The target is CoA pyrophosphatase.

Target sequence: MSDRMLRDRLLATLAGSRPPADLVREARLGVHGDVPAGLMRPEQPRPAAVLVPVVDRADGPGLMLTRRTDHLPDHPGQICFPGGSFEAQDADAVSAALREMQEEVGIGPAGIRVEGFLPPYLTITGFAVAPVVGLLQPDYQTAPDPFEVAEVFEVPLAHALDPDQHQVVDVTVRGQALSYYQIDWQGYRIWGATAAMIVGLSRMMREQ

Starting binder sequence: DDIEEALEELMPEIRKLIEEYGPEDDDGRQFILMIAEAMLVNMAENHGLDEDEFDDLLDEFEDMVQEAFEEAAQ

Predicted structure:
Amino acid sequence: MSDRMLRDRLLATLAGSRPPADLVREARLGVHGDVPAGLMRPEQPRPAAVLVPVVDRADGPGLMLTRRTDHLPDHPGQICFPGGSFEAQDADAVSAALREMQEEVGIGPAGIRVEGFLPPYLTITGFAVAPVVGLLQPDYQTAPDPFEVAEVFEVPLAHALDPDQHQVVDVTVRGQALSYYQIDWQGYRIWGATAAMIVGLSRMMREQ
Amino acid sequence: DDIEEALEELMPEIRKLIEEYGPEDDDGRQFILMIAEAMLVNMAENHGLDEDEFDDLLDEFEDMVQEAFEEAAQ
């Protein structure tokens, strides 16, 4: 399949997607087999949104990710989508995702075309995440916040979505098994919630 | 008081993870910090902490975990 066809398949997959009607409830219902029930409290997950930025390159779409700075107390050095908790000014998940993208990466809403939504994801740290997929043009310009973001980079979307690249890592915590996904690209290690959302998108596209 | 005791009860599991991965494994560190936050979230909800109380507690707990990494590296 050509990389151009991958872009078209992505957009076709997203065309039927909708924002969550009840983010917290839908995130709880989507946690089948991904997280042991004993590691989080499902009653009051905090709402959050991420932007899943897809760069519309003629020779194949890219997936944009950030590396967090090492001095942050939460998730130092981790590879993430731009995003965070809802704030009072956010009208919806799209507004929150676009705001976080601008704050962290420096790309404003005019440079992003929202194409759809991934299913909500419940993190083991108690967030109900609404992933918003946005399309960017290849000539984008970044102005990352150097306090929060050490690096902005792209992974080929074809690599990220390839099931052969999706590793399952098993660990035991407090006597309970925990599994998470990991995707490696050129020394970048994508794992946890970020990898799970990518795996989820891959599954959505295959089920068409 | 009860919160301080609850924080100390989380640390034995954190130290086990640090020992398993090794204190200088950067990927292990990222995983351990994520697990530590998840454990703290569960503890904080059991004690009914509000958002500001949780944020303060998170900073304190992350300092405890960082100290455990440093102790294990010595």

None of these binders was made or tested; all structures and effects on binding are computed predictions.

## Round 1: E13Q

E13Q was predicted to reduce affinity. It removed a negative charge from the binder's first helix, but neither version could be placed reliably on the target, so no contact explained the drop.

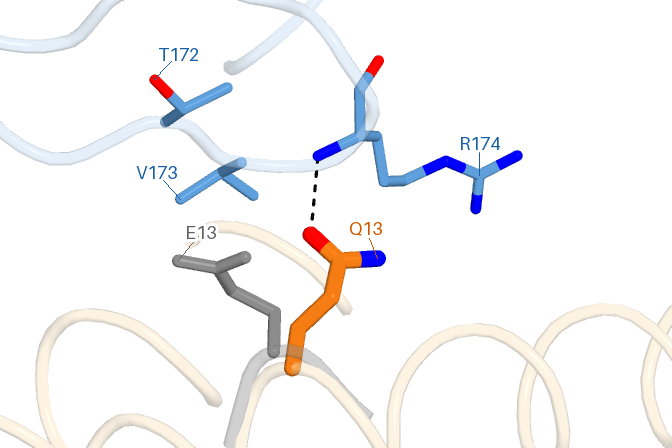
E13Q near target Thr172, Val173 and Arg174, with the old binder laid onto the new pose (old side chain gray, new one orange, target residues blue). In every panel, a dashed line is a polar contact in that particular model; a bond that most other predictions lack is treated as absent in the text.

## Round 2: Y21F and M39L

The predicted affinity of the Y21F and M39L variant came out about even with the current lead, still the starting design. Helix 1 lost a hydroxyl and helix 2 traded one hydrophobic side chain for another, leaving the binding position uncertain.

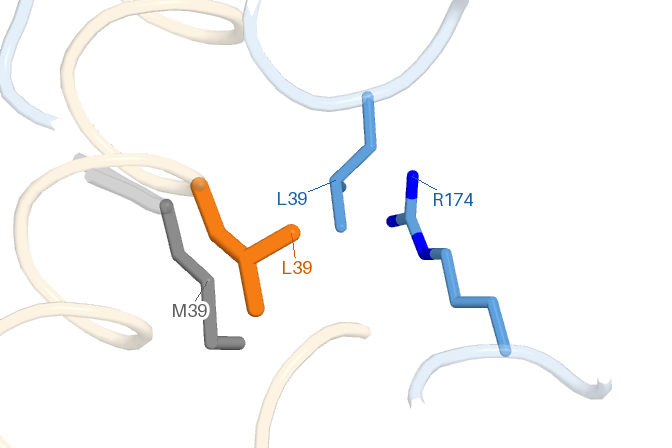
The binder's M39L beside target Leu39 and Arg174.

## Round 3: E37I

With E37I, the binder was expected to grip more loosely. A helix 2 carboxylate became a branched hydrocarbon, but without a dependable pose before or after, the cause was unclear.

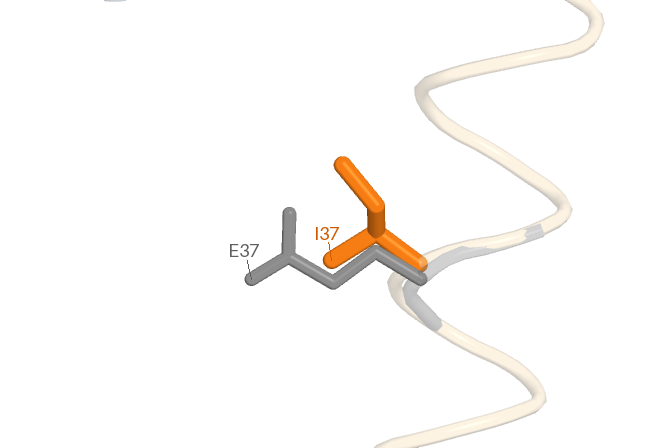
E37I, with the old binder laid onto the new pose and no target residue close enough to draw.

## Round 4: F31M and A38G

Given F31M and A38G, the model expected diminished binding. Both made helix 2 side chains smaller, and glycine tends to destabilize helices, but the still unsettled complex offered no contacts to blame.

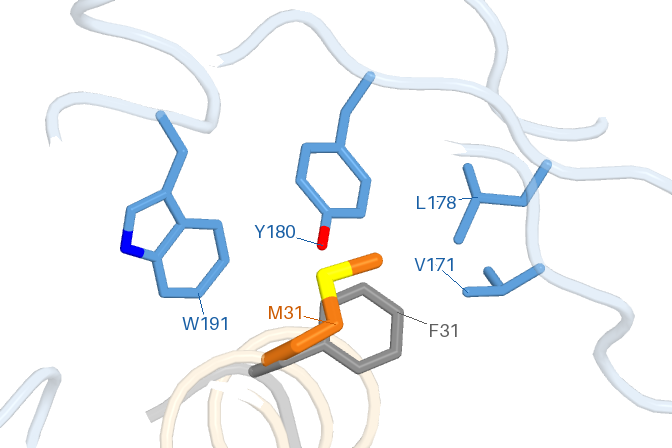
F31M among target Val171, Leu178, Tyr180 and Trp191.

## Round 5: D27I

The modeled complex suggested that D27I tightened binding, and a well-defined pose appeared for the first time. Ile27, in helix 2, lay against the target's strand residues Arg189 and Trp191. An indole ring and the hydrocarbon stem of an arginine probably suited isoleucine better than a small, strongly hydrated aspartate. This variant became the current lead.

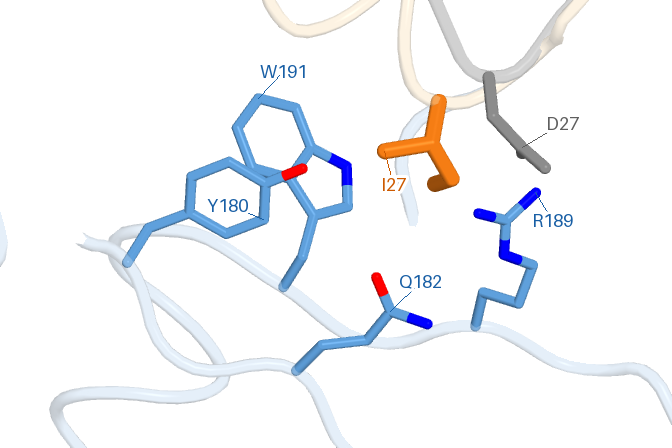
D27I with target Tyr180, Gln182, Arg189 and Trp191.

## Round 6: I27A and E45K

The prediction for I27A with E45K was a large loss of affinity, and the pose became uncertain again. Alanine cut back the side chain that had covered target Arg189 and Trp191. Lysine replaced Glu45, in helix 2, which had rested against target Pro42 and Glu43 and hydrogen-bonded to the backbone of Glu43 and Gln44. Either substitution could have done the damage.

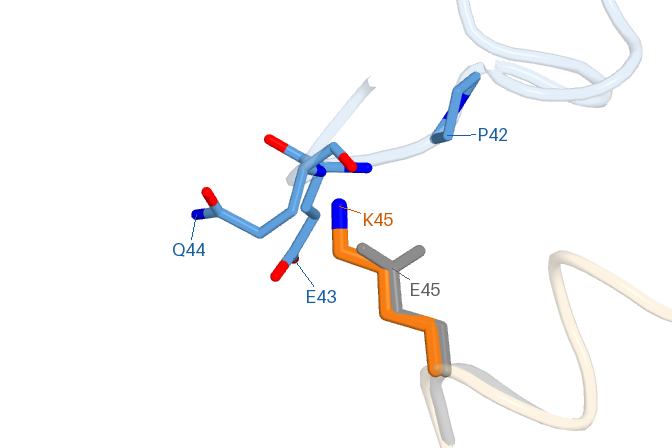
E45K near target Pro42, Glu43 and Gln44, with the variant laid onto the earlier design's pose.

## Round 7: M34Q

The M34Q variant came out roughly level with the current lead in predicted affinity. Met34, in helix 2, had nestled against target Ile124 and Trp191. Glutamine kept Trp191, gave up Ile124, leaned on His75 and hydrogen-bonded to His75 and Gln78. The polar gains apparently offset the lost hydrophobic contact, and the lead kept methionine.

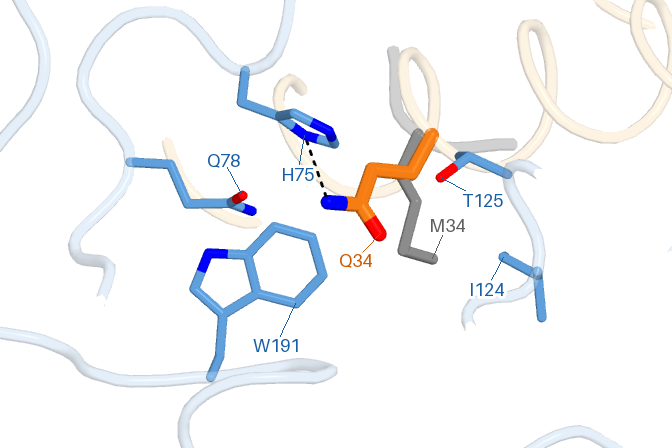
M34Q among target His75, Gln78, Ile124, Thr125 and Trp191.

## Round 8: M34Q and F54Y

With M34Q and F54Y together, the binder was expected to hold about as tightly as the current lead. Gln34 repeated its contacts and added target Thr125, while position 54, in helix 3, only grazed target Arg46 with either ring. Binder Glu13 gained a hydrogen bond to the Arg174 backbone, but binder Tyr21, Glu45 and Glu51 lost contacts with target Thr172, Gln44 and Arg46, respectively. Neither substitution was kept.

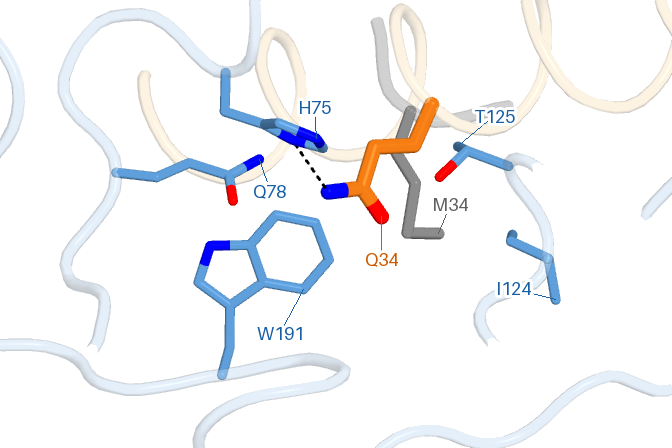
M34Q surrounded by target His75, Gln78, Ile124, Thr125 and Trp191.

## Round 9: N42V

Given N42V, the model expected essentially unaltered binding. Asn42, in helix 2, had no consistent partner in this lead, and valine merely brushed target Leu39 and Met40. Binder Gln30, Leu33 and Glu51 lost contacts with target Gly77, Pro76 and Arg46, respectively, at no evident net cost. Asparagine stayed.

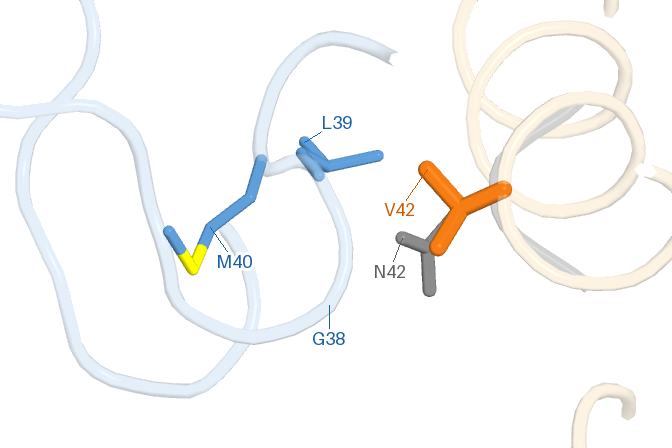
N42V beside target Gly38, Leu39 and Met40.

## Round 10: F31V and E51A

Modeling suggested that F31V with E51A loosened binding, and no reliable pose remained. Phe31, in helix 2, had sat among target Val171, Val173, Tyr180 and Trp191, a hydrophobic patch that valine was probably too small to fill. Glu51, in helix 3, had lain against target Arg46, so its truncation may also have contributed.

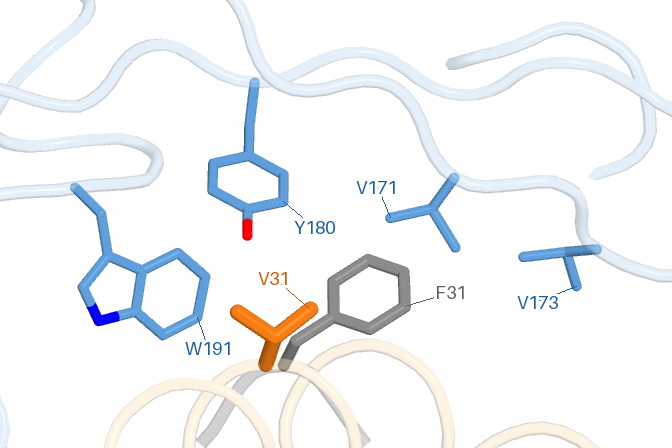
F31V facing target Val171, Val173, Tyr180 and Trp191.

## Round 11: A38G

On its own, A38G was predicted to be affinity-reducing, and it left the binder's placement in doubt. The methyl group of Ala38 had rested on target Ile124. Glycine probably both left a gap there and made helix 2 more flexible.

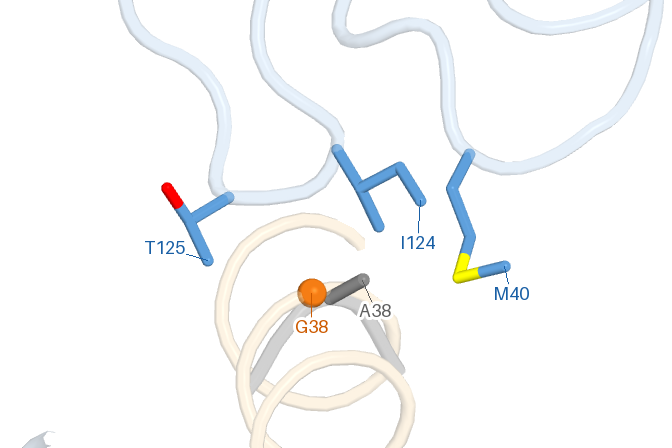
A38G near target Met40, Ile124 and Thr125.

## Round 12: Q30K and F31I

The predicted affinity of the Q30K and F31I variant fell far behind the current lead, with no trustworthy pose. Gln30, in helix 2, had fitted against target Gln78 and Trp191 while hydrogen-bonding to Trp191 and the Gly77 backbone. Lysine cannot both accept and donate hydrogen bonds as an amide does, and isoleucine lacks Phe31's broad ring. Their separate costs were unknown.

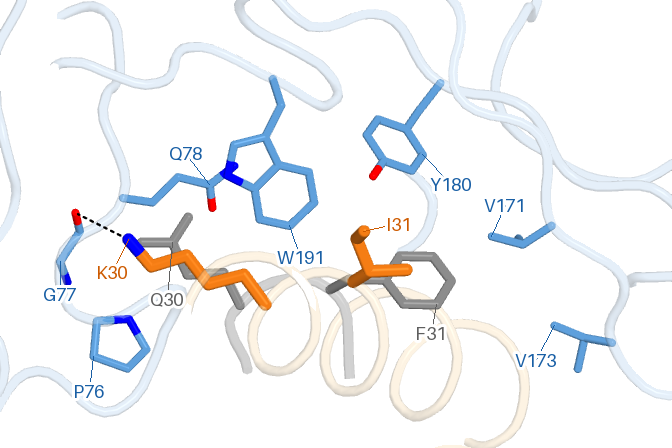
Q30K and F31I with target Pro76, Gly77, Gln78, Val171, Val173, Tyr180 and Trp191.

## Round 13: Q30N

Once Q30N was made, the binder was expected to grip far more loosely, and its pose again became unreliable. Asparagine kept the amide but was one methylene shorter, probably too short to bridge target Gly77 and Trp191. The site appeared to need both glutamine's chemistry and its reach.

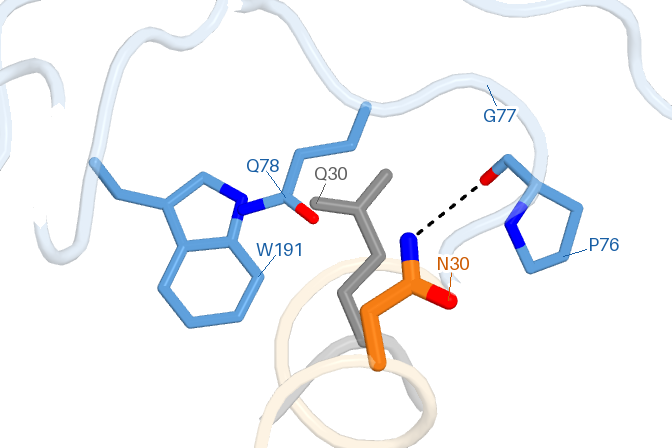
Q30N beside target Pro76, Gly77, Gln78 and Trp191.

## Round 14: E62L

Given E62L, the model expected improved binding. Glu62, in helix 3, had only skimmed target Pro73, whereas leucine settled against both Pro73 and Asp74. It likely helped by covering the proline ring and removing a negative charge near an acidic loop residue. Leu62 joined Ile27 in the current lead.

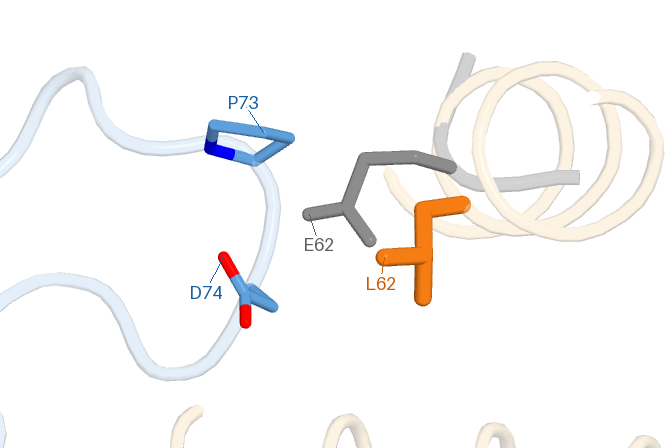
E62L next to target Pro73 and Asp74.

## Round 15: E37I and F54Y

The modeled complex suggested that E37I with F54Y tightened binding greatly. Glu37 had hydrogen-bonded to target His75 and touched Thr125, but sat close to the like-charged Asp74. Isoleucine kept the Thr125 contact and shed both the hydrogen bond and the repulsion. Tyr54, like phenylalanine, hardly reached target Arg46. Binder Gln30 gained a hydrogen bond to the Pro76 backbone, while Phe31 lost target Leu178.

Charge relief was a plausible explanation, though neither substitution was isolated here. E37I had fared worse in round 3, so any benefit may have depended on an established pose or on its companion. Both were carried forward.

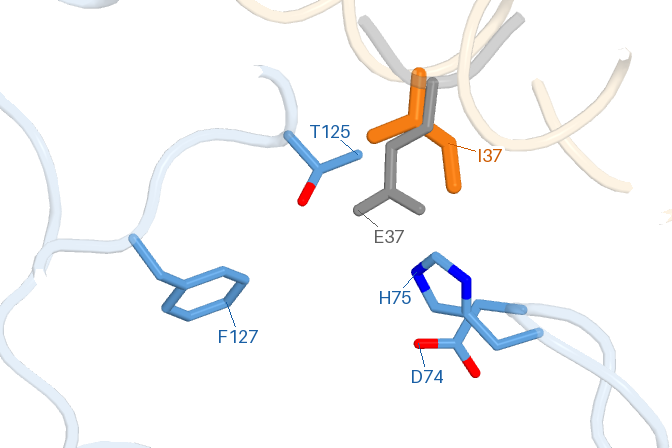
E37I among target Asp74, His75, Thr125 and Phe127.

## Round 16: D26E and A38G

D26E with A38G was predicted to reduce affinity sharply. Asp26, in helix 2, had no regular partner, and the longer glutamate brought its charge near target Asp70. Gly38 retained only a trace of the Ile124 contact. Binder Phe31 regained Leu178, but Glu13 lost a salt bridge to target Arg174, and Asn42 lost its hold on target Leu39 and Met40. Glycine had already hurt alone, and repulsion may have added to that.

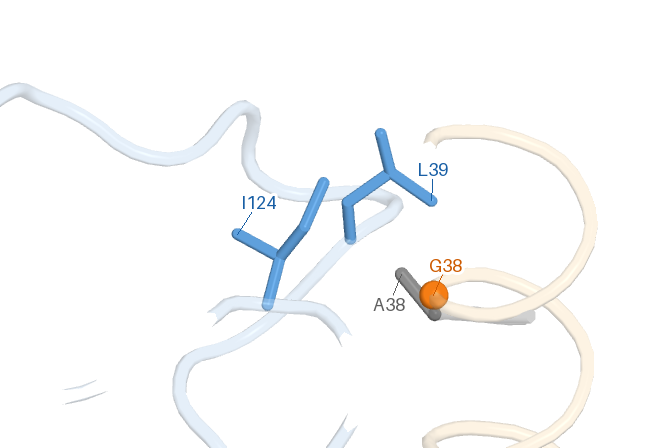
A38G beside target Leu39 and Ile124.

## Round 17: Y21L and N46K

The Y21L and N46K variant came out ahead of the current lead in predicted affinity. Tyr21, in helix 1, had lain against target Val171 and hydrogen-bonded to the Thr172 backbone, while leucine only lightly met Val171, Thr172 and Val173. Position 46, in helix 2, had no lasting target contact either way. The contacts did not explain the gain, but both substitutions were kept.

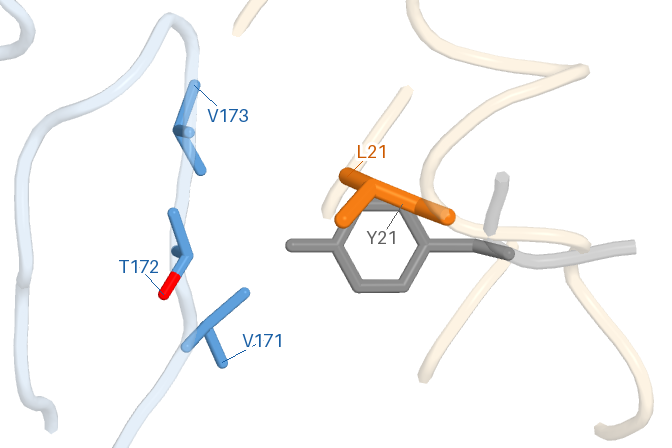
Y21L alongside target Val171, Thr172 and Val173.

## Round 18: E20V and Y54H

With E20V and Y54H, the binder was expected to hold far more loosely. Glu20, in helix 1, had brushed target Arg174, a contact valine lacked, while His54 formed a hydrogen bond to target Arg46. Binder Glu13, Ile37 and Asn42 gained contacts with target Arg174, Asp74 and Met40, respectively, but binder Asp25 lost its salt bridge to Arg189. Weaker charge pairing may have outweighed the additions, and the lead was unchanged.

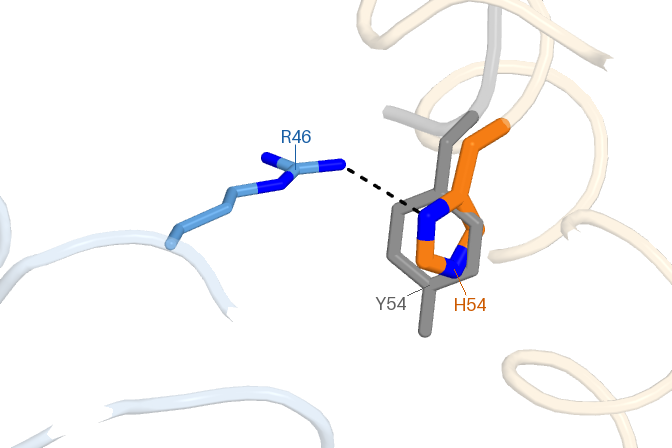
Y54H next to target Arg46.

## What the predictions favor

The best design was the round 17 lead, carrying Y21L, D27I, E37I, N46K, F54Y and E62L. It had a well-defined modeled interface and was predicted to bind far better than the start.

Final binder sequence: DDIEEALEELMPEIRKLIEELGPEDDIGRQFILMIAIAMLVNMAEKHGLDEDEYDDLLDEFLDMVQEAFEEAAQ

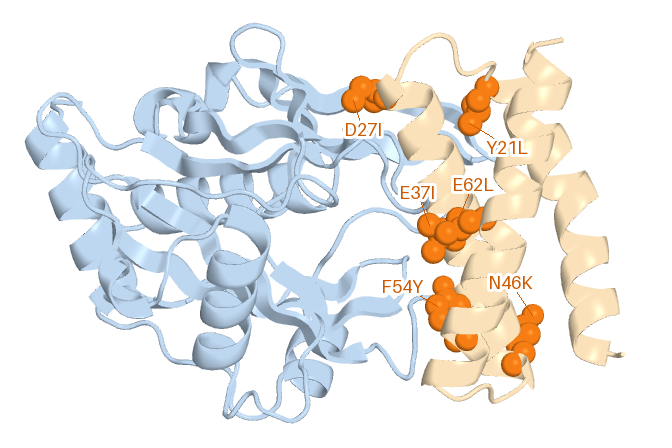
The final complex, with the target pale blue, the binder pale orange and side chains that differ from the start as orange spheres.

The predictions favored a largely hydrophobic helix 2 centered on target Trp191. Binder Ile27, Gln30, Phe31 and Met34 all met that ring. Position 27 suited a sizable hydrophobe, 30 a full-length glutamine reaching the Pro76 and Gly77 backbone, and 31 apparently an aromatic ring. Position 34 accepted methionine or glutamine. Further along, Ala38 fitted against target Ile124, and binder Ile37 and Val41 against Thr125.

Around this core, the models favored leucine at 62 against target Pro73, and retained acids where they had partners: binder Asp25 with target Arg189, Glu51 and Asp55 with Arg46, and Glu45 with the backbone of Glu43 and Gln44. They argued against glycine at 38, shortening Gln30 and, less directly, shrinking the side chains at 27 or 31 or placing negative charge near target Asp70 and Asp74.